Changing an antibody Fv against the bacterial molybdopterin synthase sulfur carrier subunit

Target (residues cited without a prefix): MIHVRILLFAFLADDVGHRELDLQLDAGATVADAMDRLARDYRTIGAARDRIATAVNAEYVQADQILGDGDELALIPPVSGG

Starting Fv (heavy H: and light L:, each numbered sequentially): VH: EVQLQQSGPELVQPGASVKISCKTSGYSFGIFEMHWVKQSHGKSLEWIGGIEIVWDEASYKQSFKDKATLTVDKSSSTAYMELNSLTSEDSAVYYCATNGLQYWGQGTLVTVSA VL: DILLTQSPAILSVSPGERVSFSCRASQSVGNALHWFQQRINGSPRLLIEYASELMSGIPSRFSGSGSGTDFTLTINSVESEDIADYYCQQSKSGVLTFGSGTKLEIK

Folding the sequences together gives this model.
Amino acid sequence: MIHVRILLFAFLADDVGHRELDLQLDAGATVADAMDRLARDYRTIGAARDRIATAVNAEYVQADQILGDGDELALIPPVSGG
Amino acid sequence: EVQLQQSGPELVQPGASVKISCKTSGYSFGIFEMHWVKQSHGKSLEWIGGIEIVWDEASYKQSFKDKATLTVDKSSSTAYMELNSLTSEDSAVYYCATNGLQYWGQGTLVTVSA
Amino acid sequence: DILLTQSPAILSVSPGERVSFSCRASQSVGNALHWFQQRINGSPRLLIEYASELMSGIPSRFSGSGSGTDFTLTINSVESEDIADYYCQQSKSGVLTFGSGTKLEIK
């Protein structure tokens, strides 16, 4: 079990109503696994998924990046929800 | 420490253009979007627009779409706003702000002379 | 655009008093309503985001409440350093808008 801090920006934060989320994942989970979980739990994230860039600890990564305990996963959408 | 350093005050003639810079430090430049805000003397704050660096996309308040142009230079970690066709109504302090509106520059006074 | 109406325009209170600032939105913004302080000659300072989340470094005498259309910023015991203009701001619509502000004066 790992804990990942999700950082939300722009319309993602506004629609979720928080700037940060705590997400528990299985050890070995990837960014893709985190995004699958978030897309199911939050309609706005799911709807915008193809327009969200991801960064782990302030470095942009691809969906296959493996997450570690205590990582910060930032979800970077376009400024407007489109 | 997140810091936004804006370019200095501008005294310009009507009809001219001005380009204000906002140099950033203390965070990864591409992570936070950049917003620009106008404050006329003694008035409230007015959002002009914002730009998302990784997507290189700007969005504007409708009233500013023909007035302001937002750009970024990733190599220098600097955001820019250009204001065109200046009139006395454009005289104001202009702020850059990032991470939502958490971190603010010091403001840039633009004065459009008669 | 979502209009934010702040009232009153001026609050004049004595040190140590409790003061509340009102912000009303023309349509629901959920909790995407934020509060700023601006001292004379200063940049705006974010106090509270998402209606009630106090920013790091902001004194605990500040608090926020509300959701939907009616929001309140409260200073539990006003201090002289709180002399400033206070603005609400919404981010729900993708077009950020600010209220007209409330000036806090200390008697």

Every structure and binding effect described here was computed, and none was measured.

Variant 1. H:F32→M/H:E57→V changed a CDR-H1 ring that rested against target F9 and a CDR-H2 glutamate that grazed P78 and V79. Predicted binding was far weaker than for the starting design, which remained the running best. No reliable complex emerged. A flexible methionine may be a poor substitute for a flat ring, but the valine could also have been responsible.

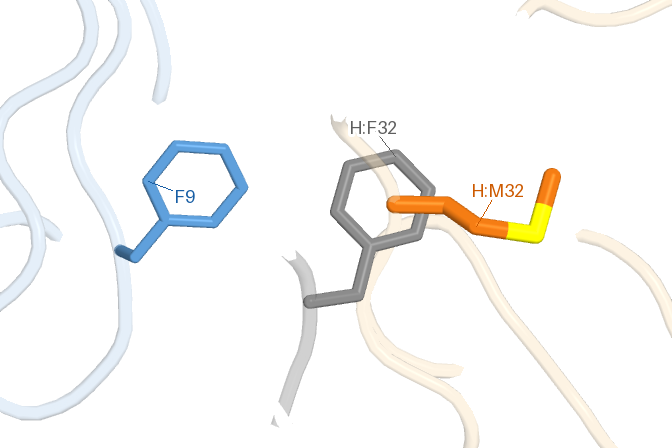
H:F32→M is shown near target F9, with the old side chain gray, the new one orange and target residues blue. Dashes in these pictures mark polar contacts in a single prediction; the description keeps to bonds found in a majority of the models.

Variant 2. H:F32→K/H:N99→D replaced the same ring and a CDR-H3 asparagine that hydrogen-bonded to R19. The pair ranked far worse, and its placement on the target was uncertain. Aspartate might seem a natural partner for arginine, but any benefit was perhaps outweighed by putting a charged lysine beside nonpolar F9.

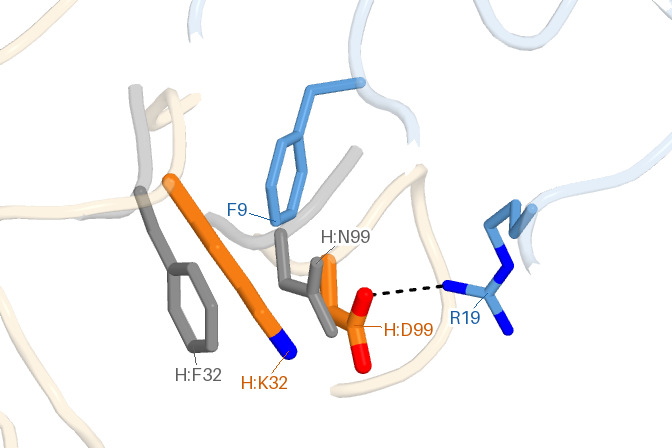
H:N99→D and H:F32→K are shown with target F9 and R19.

Variant 3. H:I51→V/L:N31→F shortened a CDR-H2 residue that brushed V79 and replaced a CDR-L1 asparagine hydrogen-bonded to the G17 backbone. Computed binding went down sharply, leaving no dependable structure to inspect. A phenylalanine side chain cannot make that hydrogen bond, which is one plausible cause.

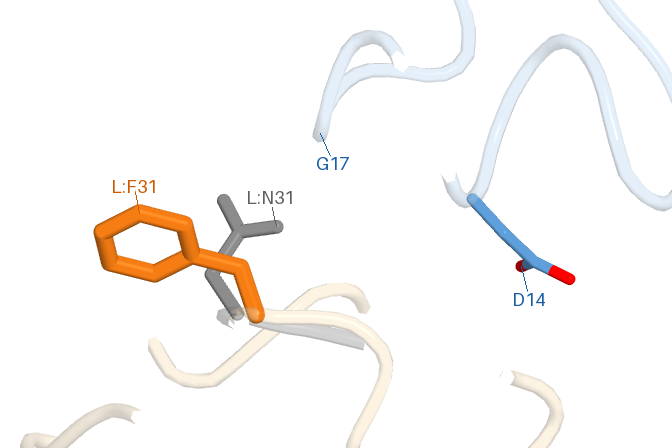
L:N31→F is shown with target D14 and G17.

Variant 4. H:N99→A/L:Y50→W removed the amide that bonded to R19 and enlarged a CDR-L2 tyrosine. That tyrosine lay against A13, D14, G17 and H18 and hydrogen-bonded to both the side chain and backbone of D14. Predicted binding was weaker, and the binding geometry was unresolved. Tryptophan is bulkier and lacks the hydroxyl, so it may have fitted this helix end poorly.

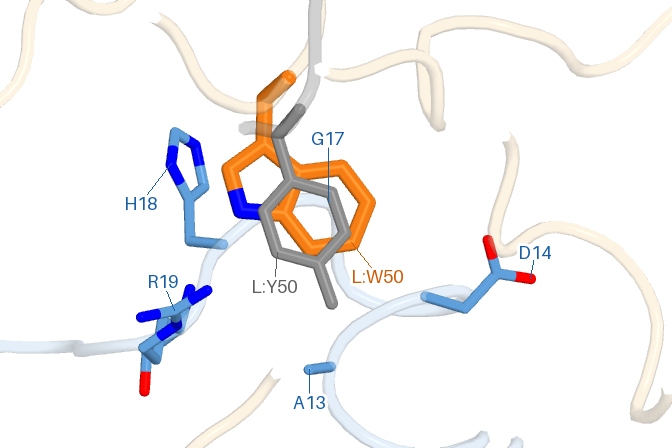
L:Y50→W is shown among target A13, D14, G17, H18 and R19.

Variant 5. H:G50→Y/L:A32→M put large side chains in place of a CDR-H2 glycine at the edge of V79 and a CDR-L1 alanine against D14. The variant ranked far worse and could not be placed with confidence. Crowding at either site was a reasonable suspicion, since small residues often let two surfaces approach closely.

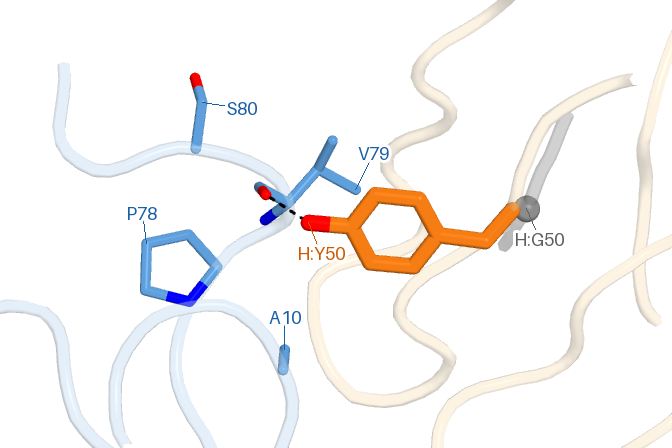
H:G50→Y is shown near target A10, P78, V79 and S80.

Variant 6. H:E52→M/H:A58→T changed two CDR-H2 residues, a glutamate lying against I76, P78 and V79 and an alanine with no lasting target contact. Computed binding went up, and this became the running best. H:M52 touched I76 and V79, while H:T58 stayed off the target. H:W55 gained contact with P77, including a backbone hydrogen bond, and H:E57 settled against P78, although H:N99 lost its bonds to R19. Methionine probably suited this nonpolar stretch better than a charge did, but its effect was not separated from the threonine's.

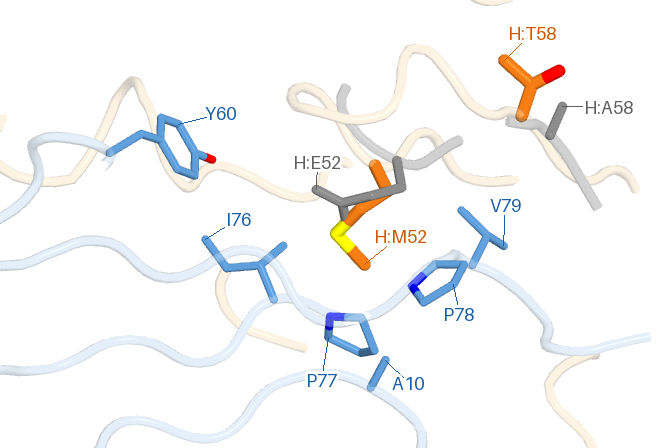
H:E52→M and H:A58→T are shown with target A10, Y60 and I76 through V79.

Variant 7. H:M52→F/L:S52→D replaced the new methionine beside I76 and V79, along with a CDR-L2 serine that did not engage the target. It ranked worse than variant 6 and gave no trustworthy complex. A rigid ring may not fit where methionine can bend, though the added charge could also have mattered.

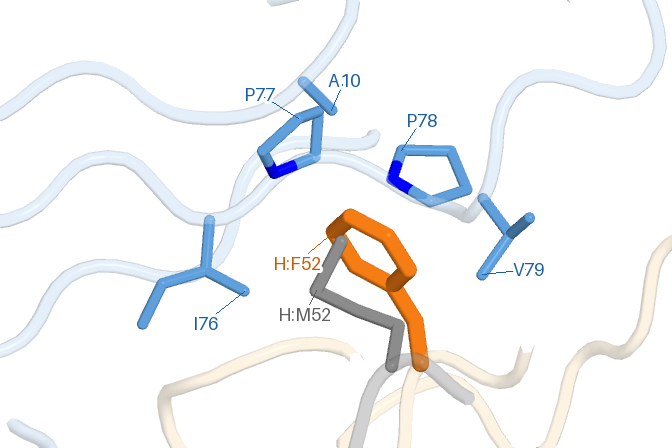
H:M52→F is shown with target A10 and I76 through V79.

Variant 8. L:M55→Q/L:S91→T changed a CDR-L2 methionine away from the target and a CDR-L3 serine hydrogen-bonded to D14. Predicted binding was essentially unchanged, so neither change was kept. L:T91 preserved the bond and L:Q55 made no contact, suggesting that position 91 had room for a methyl group beside its hydroxyl.

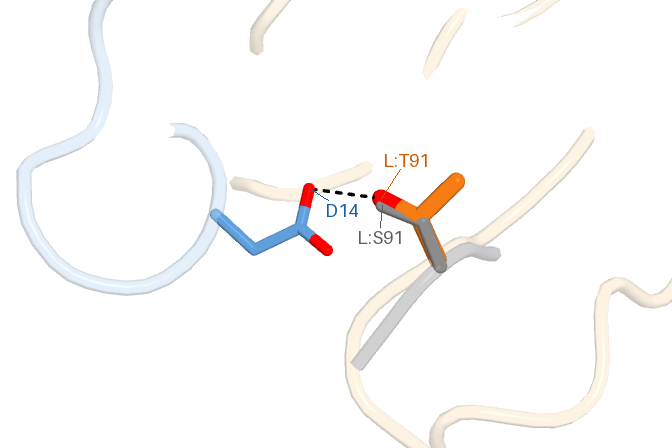
L:S91→T is shown beside target D14.

Variant 9. L:S91→T/L:L96→I paired the same change at the D14 hydrogen bond with one at a CDR-L3 leucine that had no regular target partner. The ranking held about level, and variant 6 stayed the running best. Threonine again bonded to D14 and L:I96 stayed clear, while L:A32 lost its contact with D14. Both changes conserved side-chain chemistry, which probably explains the tie.

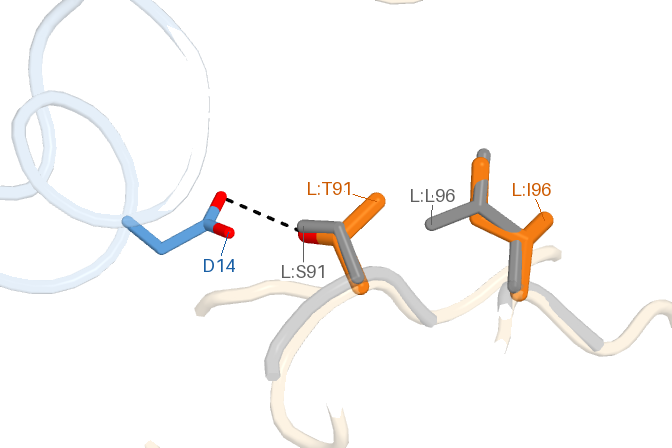
L:S91→T and L:L96→I are shown with target D14.

Variant 10. H:Q102→D/L:S91→T combined a change at a noncontacting CDR-H3 glutamine with threonine once more in place of the serine bonded to D14. Predicted binding was far stronger, and both changes entered the running best. L:T91 kept the bond, and H:D102 formed no persistent contact. However, H:F32 now also reached A55, Y60 and A74, as H:G30 lost its backbone bond to Y60 and H:I31 left F9 and A58. Variants 8 and 9 hinted that threonine contributed little, so the aspartate may have acted indirectly by reseating the heavy-chain loops. It was never tested alone.

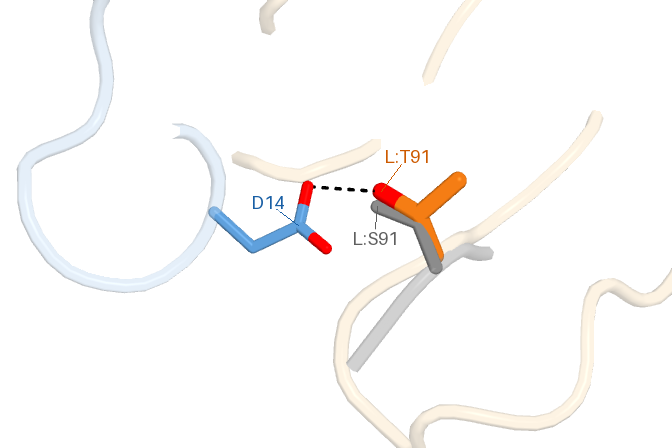
L:S91→T is shown next to target D14.

Variant 11. H:E57→R/H:G100→L reversed the charge of a glutamate that lay along P78 and V79 and bonded to the V79 backbone. It also enlarged a CDR-H3 glycine that skimmed R19. Computed binding dropped steeply from variant 10, and no arrangement was convincing. Arginine's side chain cannot accept a hydrogen bond as glutamate's can, and leucine may have crowded the loop.

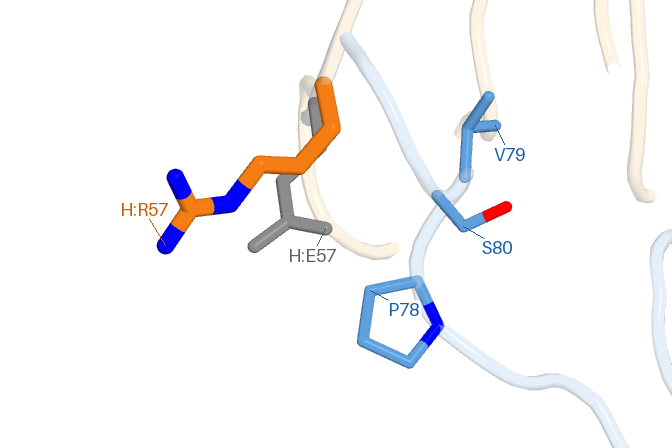
H:E57→R is shown near target P78, V79 and S80.

Variant 12. H:T58→D/L:T91→I replaced one threonine marginally in contact with V79 and another hydrogen-bonded to D14. This combination ranked far worse. H:D58 lay off the target, and L:I91 touched D14 without bonding to it. H:F32 also lost F9, A55 and Y60. Setting a hydrocarbon against a carboxylate in place of a hydroxyl was a likely cost, though the aspartate may have contributed.

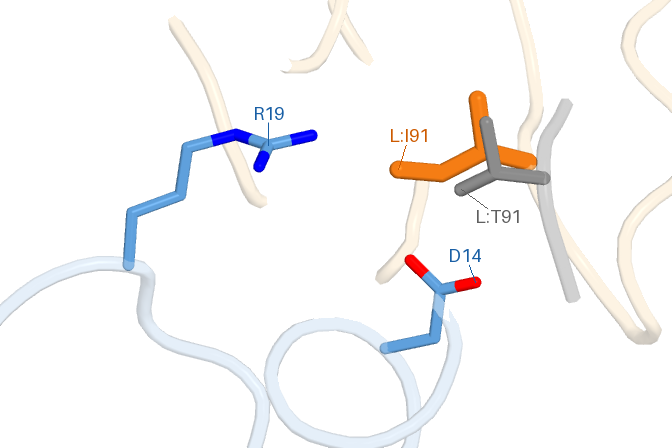
L:T91→I is shown with target D14 and R19.

Variant 13. L:S52→N/L:M55→Q changed two CDR-L2 residues, neither in sustained contact with the target. Predicted binding was stronger, making this the running best. Neither new amide engaged the target, so the contacts did not explain the gain. L:M55→Q had appeared in the neutral variant 8, but with a different partner and background, leaving the credit unsettled.

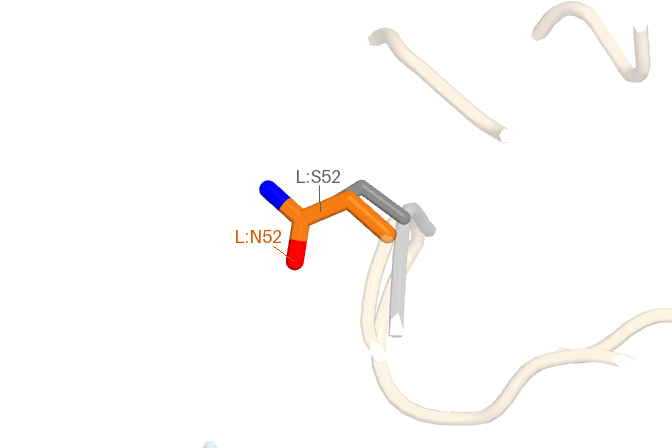
L:S52→N is shown, with no target residue close enough to draw.

Variant 14. H:G30→S/H:F32→A altered a CDR-H1 glycine just within reach of A58 and the ring now nestled among F9, A55, Y60, A74 and I76. Computed binding fell far below that of variant 13. H:A32 retained only F9 and I76, and H:S30 made no stable contact. H:Y27 picked up A58, but alanine probably left too much of the hydrophobic patch uncovered.

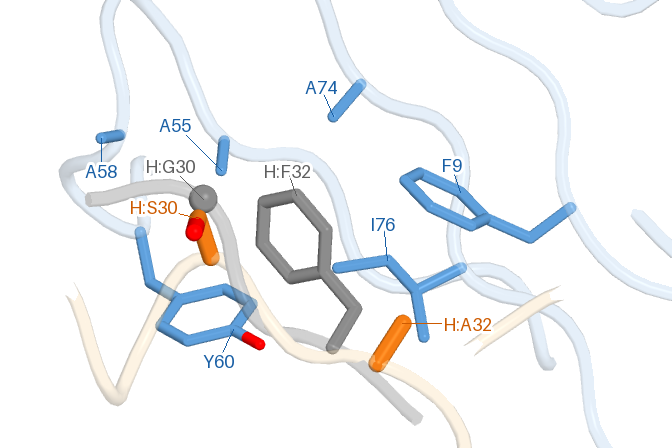
H:F32→A and H:G30→S are shown with target F9, A55, A58, Y60, A74 and I76.

Variant 15. L:A32→H/L:T91→H replaced the alanine that touched D14 and the threonine that hydrogen-bonded to it. The result ranked far worse. Yet both histidines touched D14, with L:H32 bonding to its backbone and L:H91 to its side chain, while L:N31 lost some contact with G17. The new bonds did not account for the outcome, and two rings around one aspartate may have brought strain or a cost in displacing water.

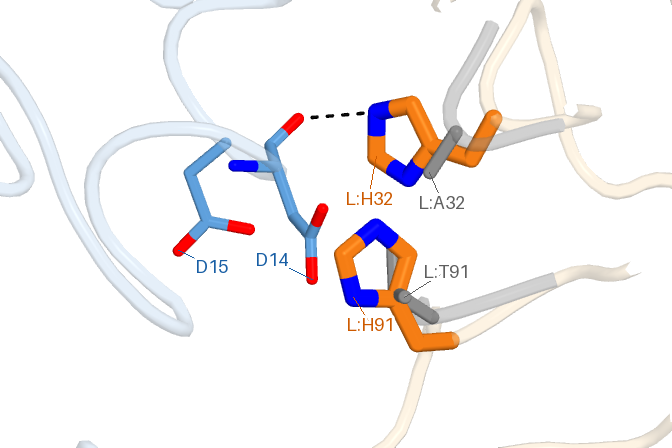
L:A32→H and L:T91→H are shown with target D14 and D15.

Variant 16. H:F32→Q/H:G100→R changed the ring on the F9 patch and the glycine at the fringe of R19. Predicted binding was much weaker. H:R100 touched A10 and R19 and formed a salt bridge with D14, and H:D102 formed another with R19. Meanwhile H:Q32 kept only F9 and I76, H:V54 left A53, and H:W55 left R51 and I52. The salt bridges apparently could not repay the lost packing.

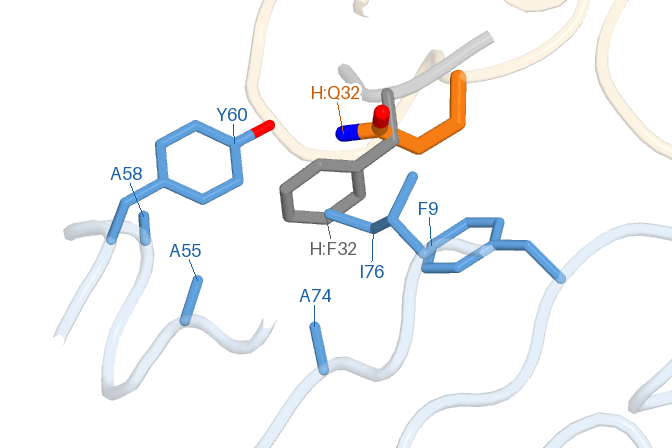
H:F32→Q is shown with target F9, A55, A58, Y60, A74 and I76.

Variant 17. H:F32→L/L:T91→D replaced that same ring and the hydroxyl bonded to D14. Computed binding went down a long way, and the complex could not be modelled reliably. Leucine is hydrophobic but lacks a broad flat face, and aspartate would be expected to repel D14. Either could have explained the loss.

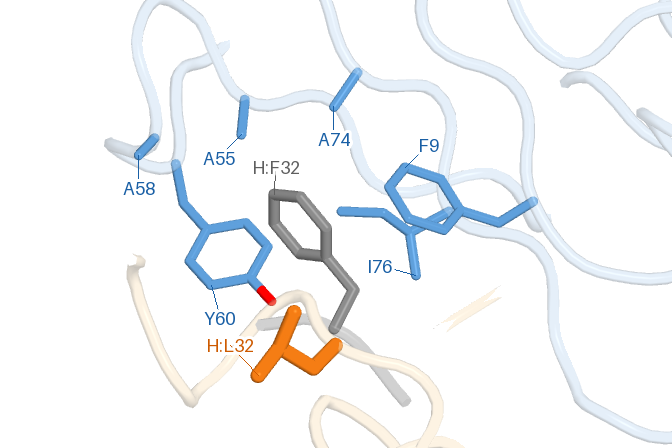
H:F32→L is shown with target F9, A55, A58, Y60, A74 and I76.

Variant 18. H:N99→V/L:K92→N changed an asparagine that by now rested against F9 and a CDR-L3 lysine only loosely touching D14 and D15. The variant ranked far worse. H:V99 hardly reached F9, L:N92 was out of contact, H:F32 lost A55, and both H:E33 and H:M52 lost A10. The branched valine may have disturbed neighbouring loops, and losing the lysine may have reduced attraction to the acidic helix.

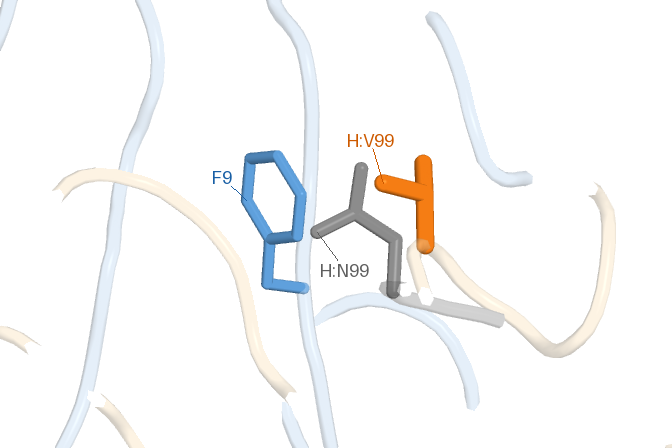
H:N99→V is shown beside target F9.

The overall best was variant 13, which ranked far better than the start and had a confidently predicted interface. It carried H:E52→M/H:A58→T/H:Q102→D/L:S52→N/L:M55→Q/L:S91→T.

Final Fv: VH: EVQLQQSGPELVQPGASVKISCKTSGYSFGIFEMHWVKQSHGKSLEWIGGIMIVWDETSYKQSFKDKATLTVDKSSSTAYMELNSLTSEDSAVYYCATNGLDYWGQGTLVTVSA VL: DILLTQSPAILSVSPGERVSFSCRASQSVGNALHWFQQRINGSPRLLIEYANELQSGIPSRFSGSGSGTDFTLTINSVESEDIADYYCQQTKSGVLTFGSGTKLEIK

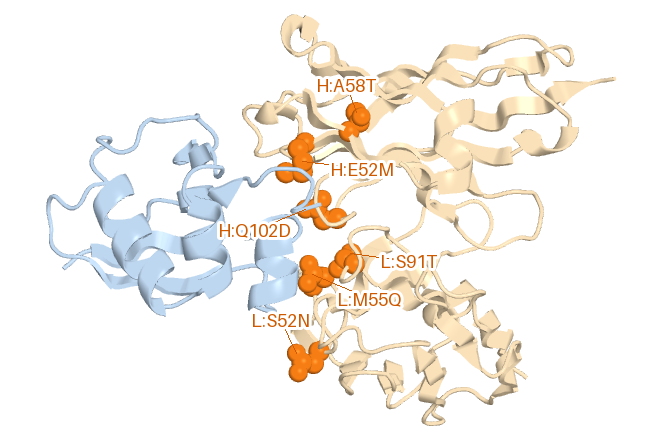
The final complex is shown with the target pale blue, the binder pale orange and side chains that differ from the start as orange spheres.

The predictions favored a heavy chain that covered the target's nonpolar strands and the loop following I76. Phenylalanine at H:32 spanned F9, A55, Y60, A74 and I76, and every variant replacing it ranked far worse, although each carried a second change. Flexible, nonpolar H:M52 lay against A10, P77 and V79, and H:V54 against A53, Y60 and I76. H:W55 covered R51 through A53 and bonded to the backbone of I76 and P77. H:E33 and H:E57 bonded to the backbone of A10 and V79 respectively, while H:N99 rested on F9.

On the light chain, they favored compact, polar recognition of D14 through R19. D14 was best served by a small hydroxyl residue at L:91, alanine at L:32 and tyrosine at L:50. L:N31 bonded to the G17 backbone, L:E53 bonded to H18, and framework L:E49 formed a salt bridge with R19. The roles of H:E33, H:V54, H:W55, L:E49 and L:E53 rested on modelled contacts alone, as they were never changed.

With the caution that changes always came in pairs, the predictions argued against bulk at H:G50, H:G100 and L:A32, against a charge or ring at H:52, and against losing the hydroxyl at L:91. Extra hydrogen bonds and salt bridges were no guarantee of stronger predicted binding, whereas polar changes outside the direct contacts, H:D102, L:N52 and L:Q55, accompanied computed gains and were worth keeping.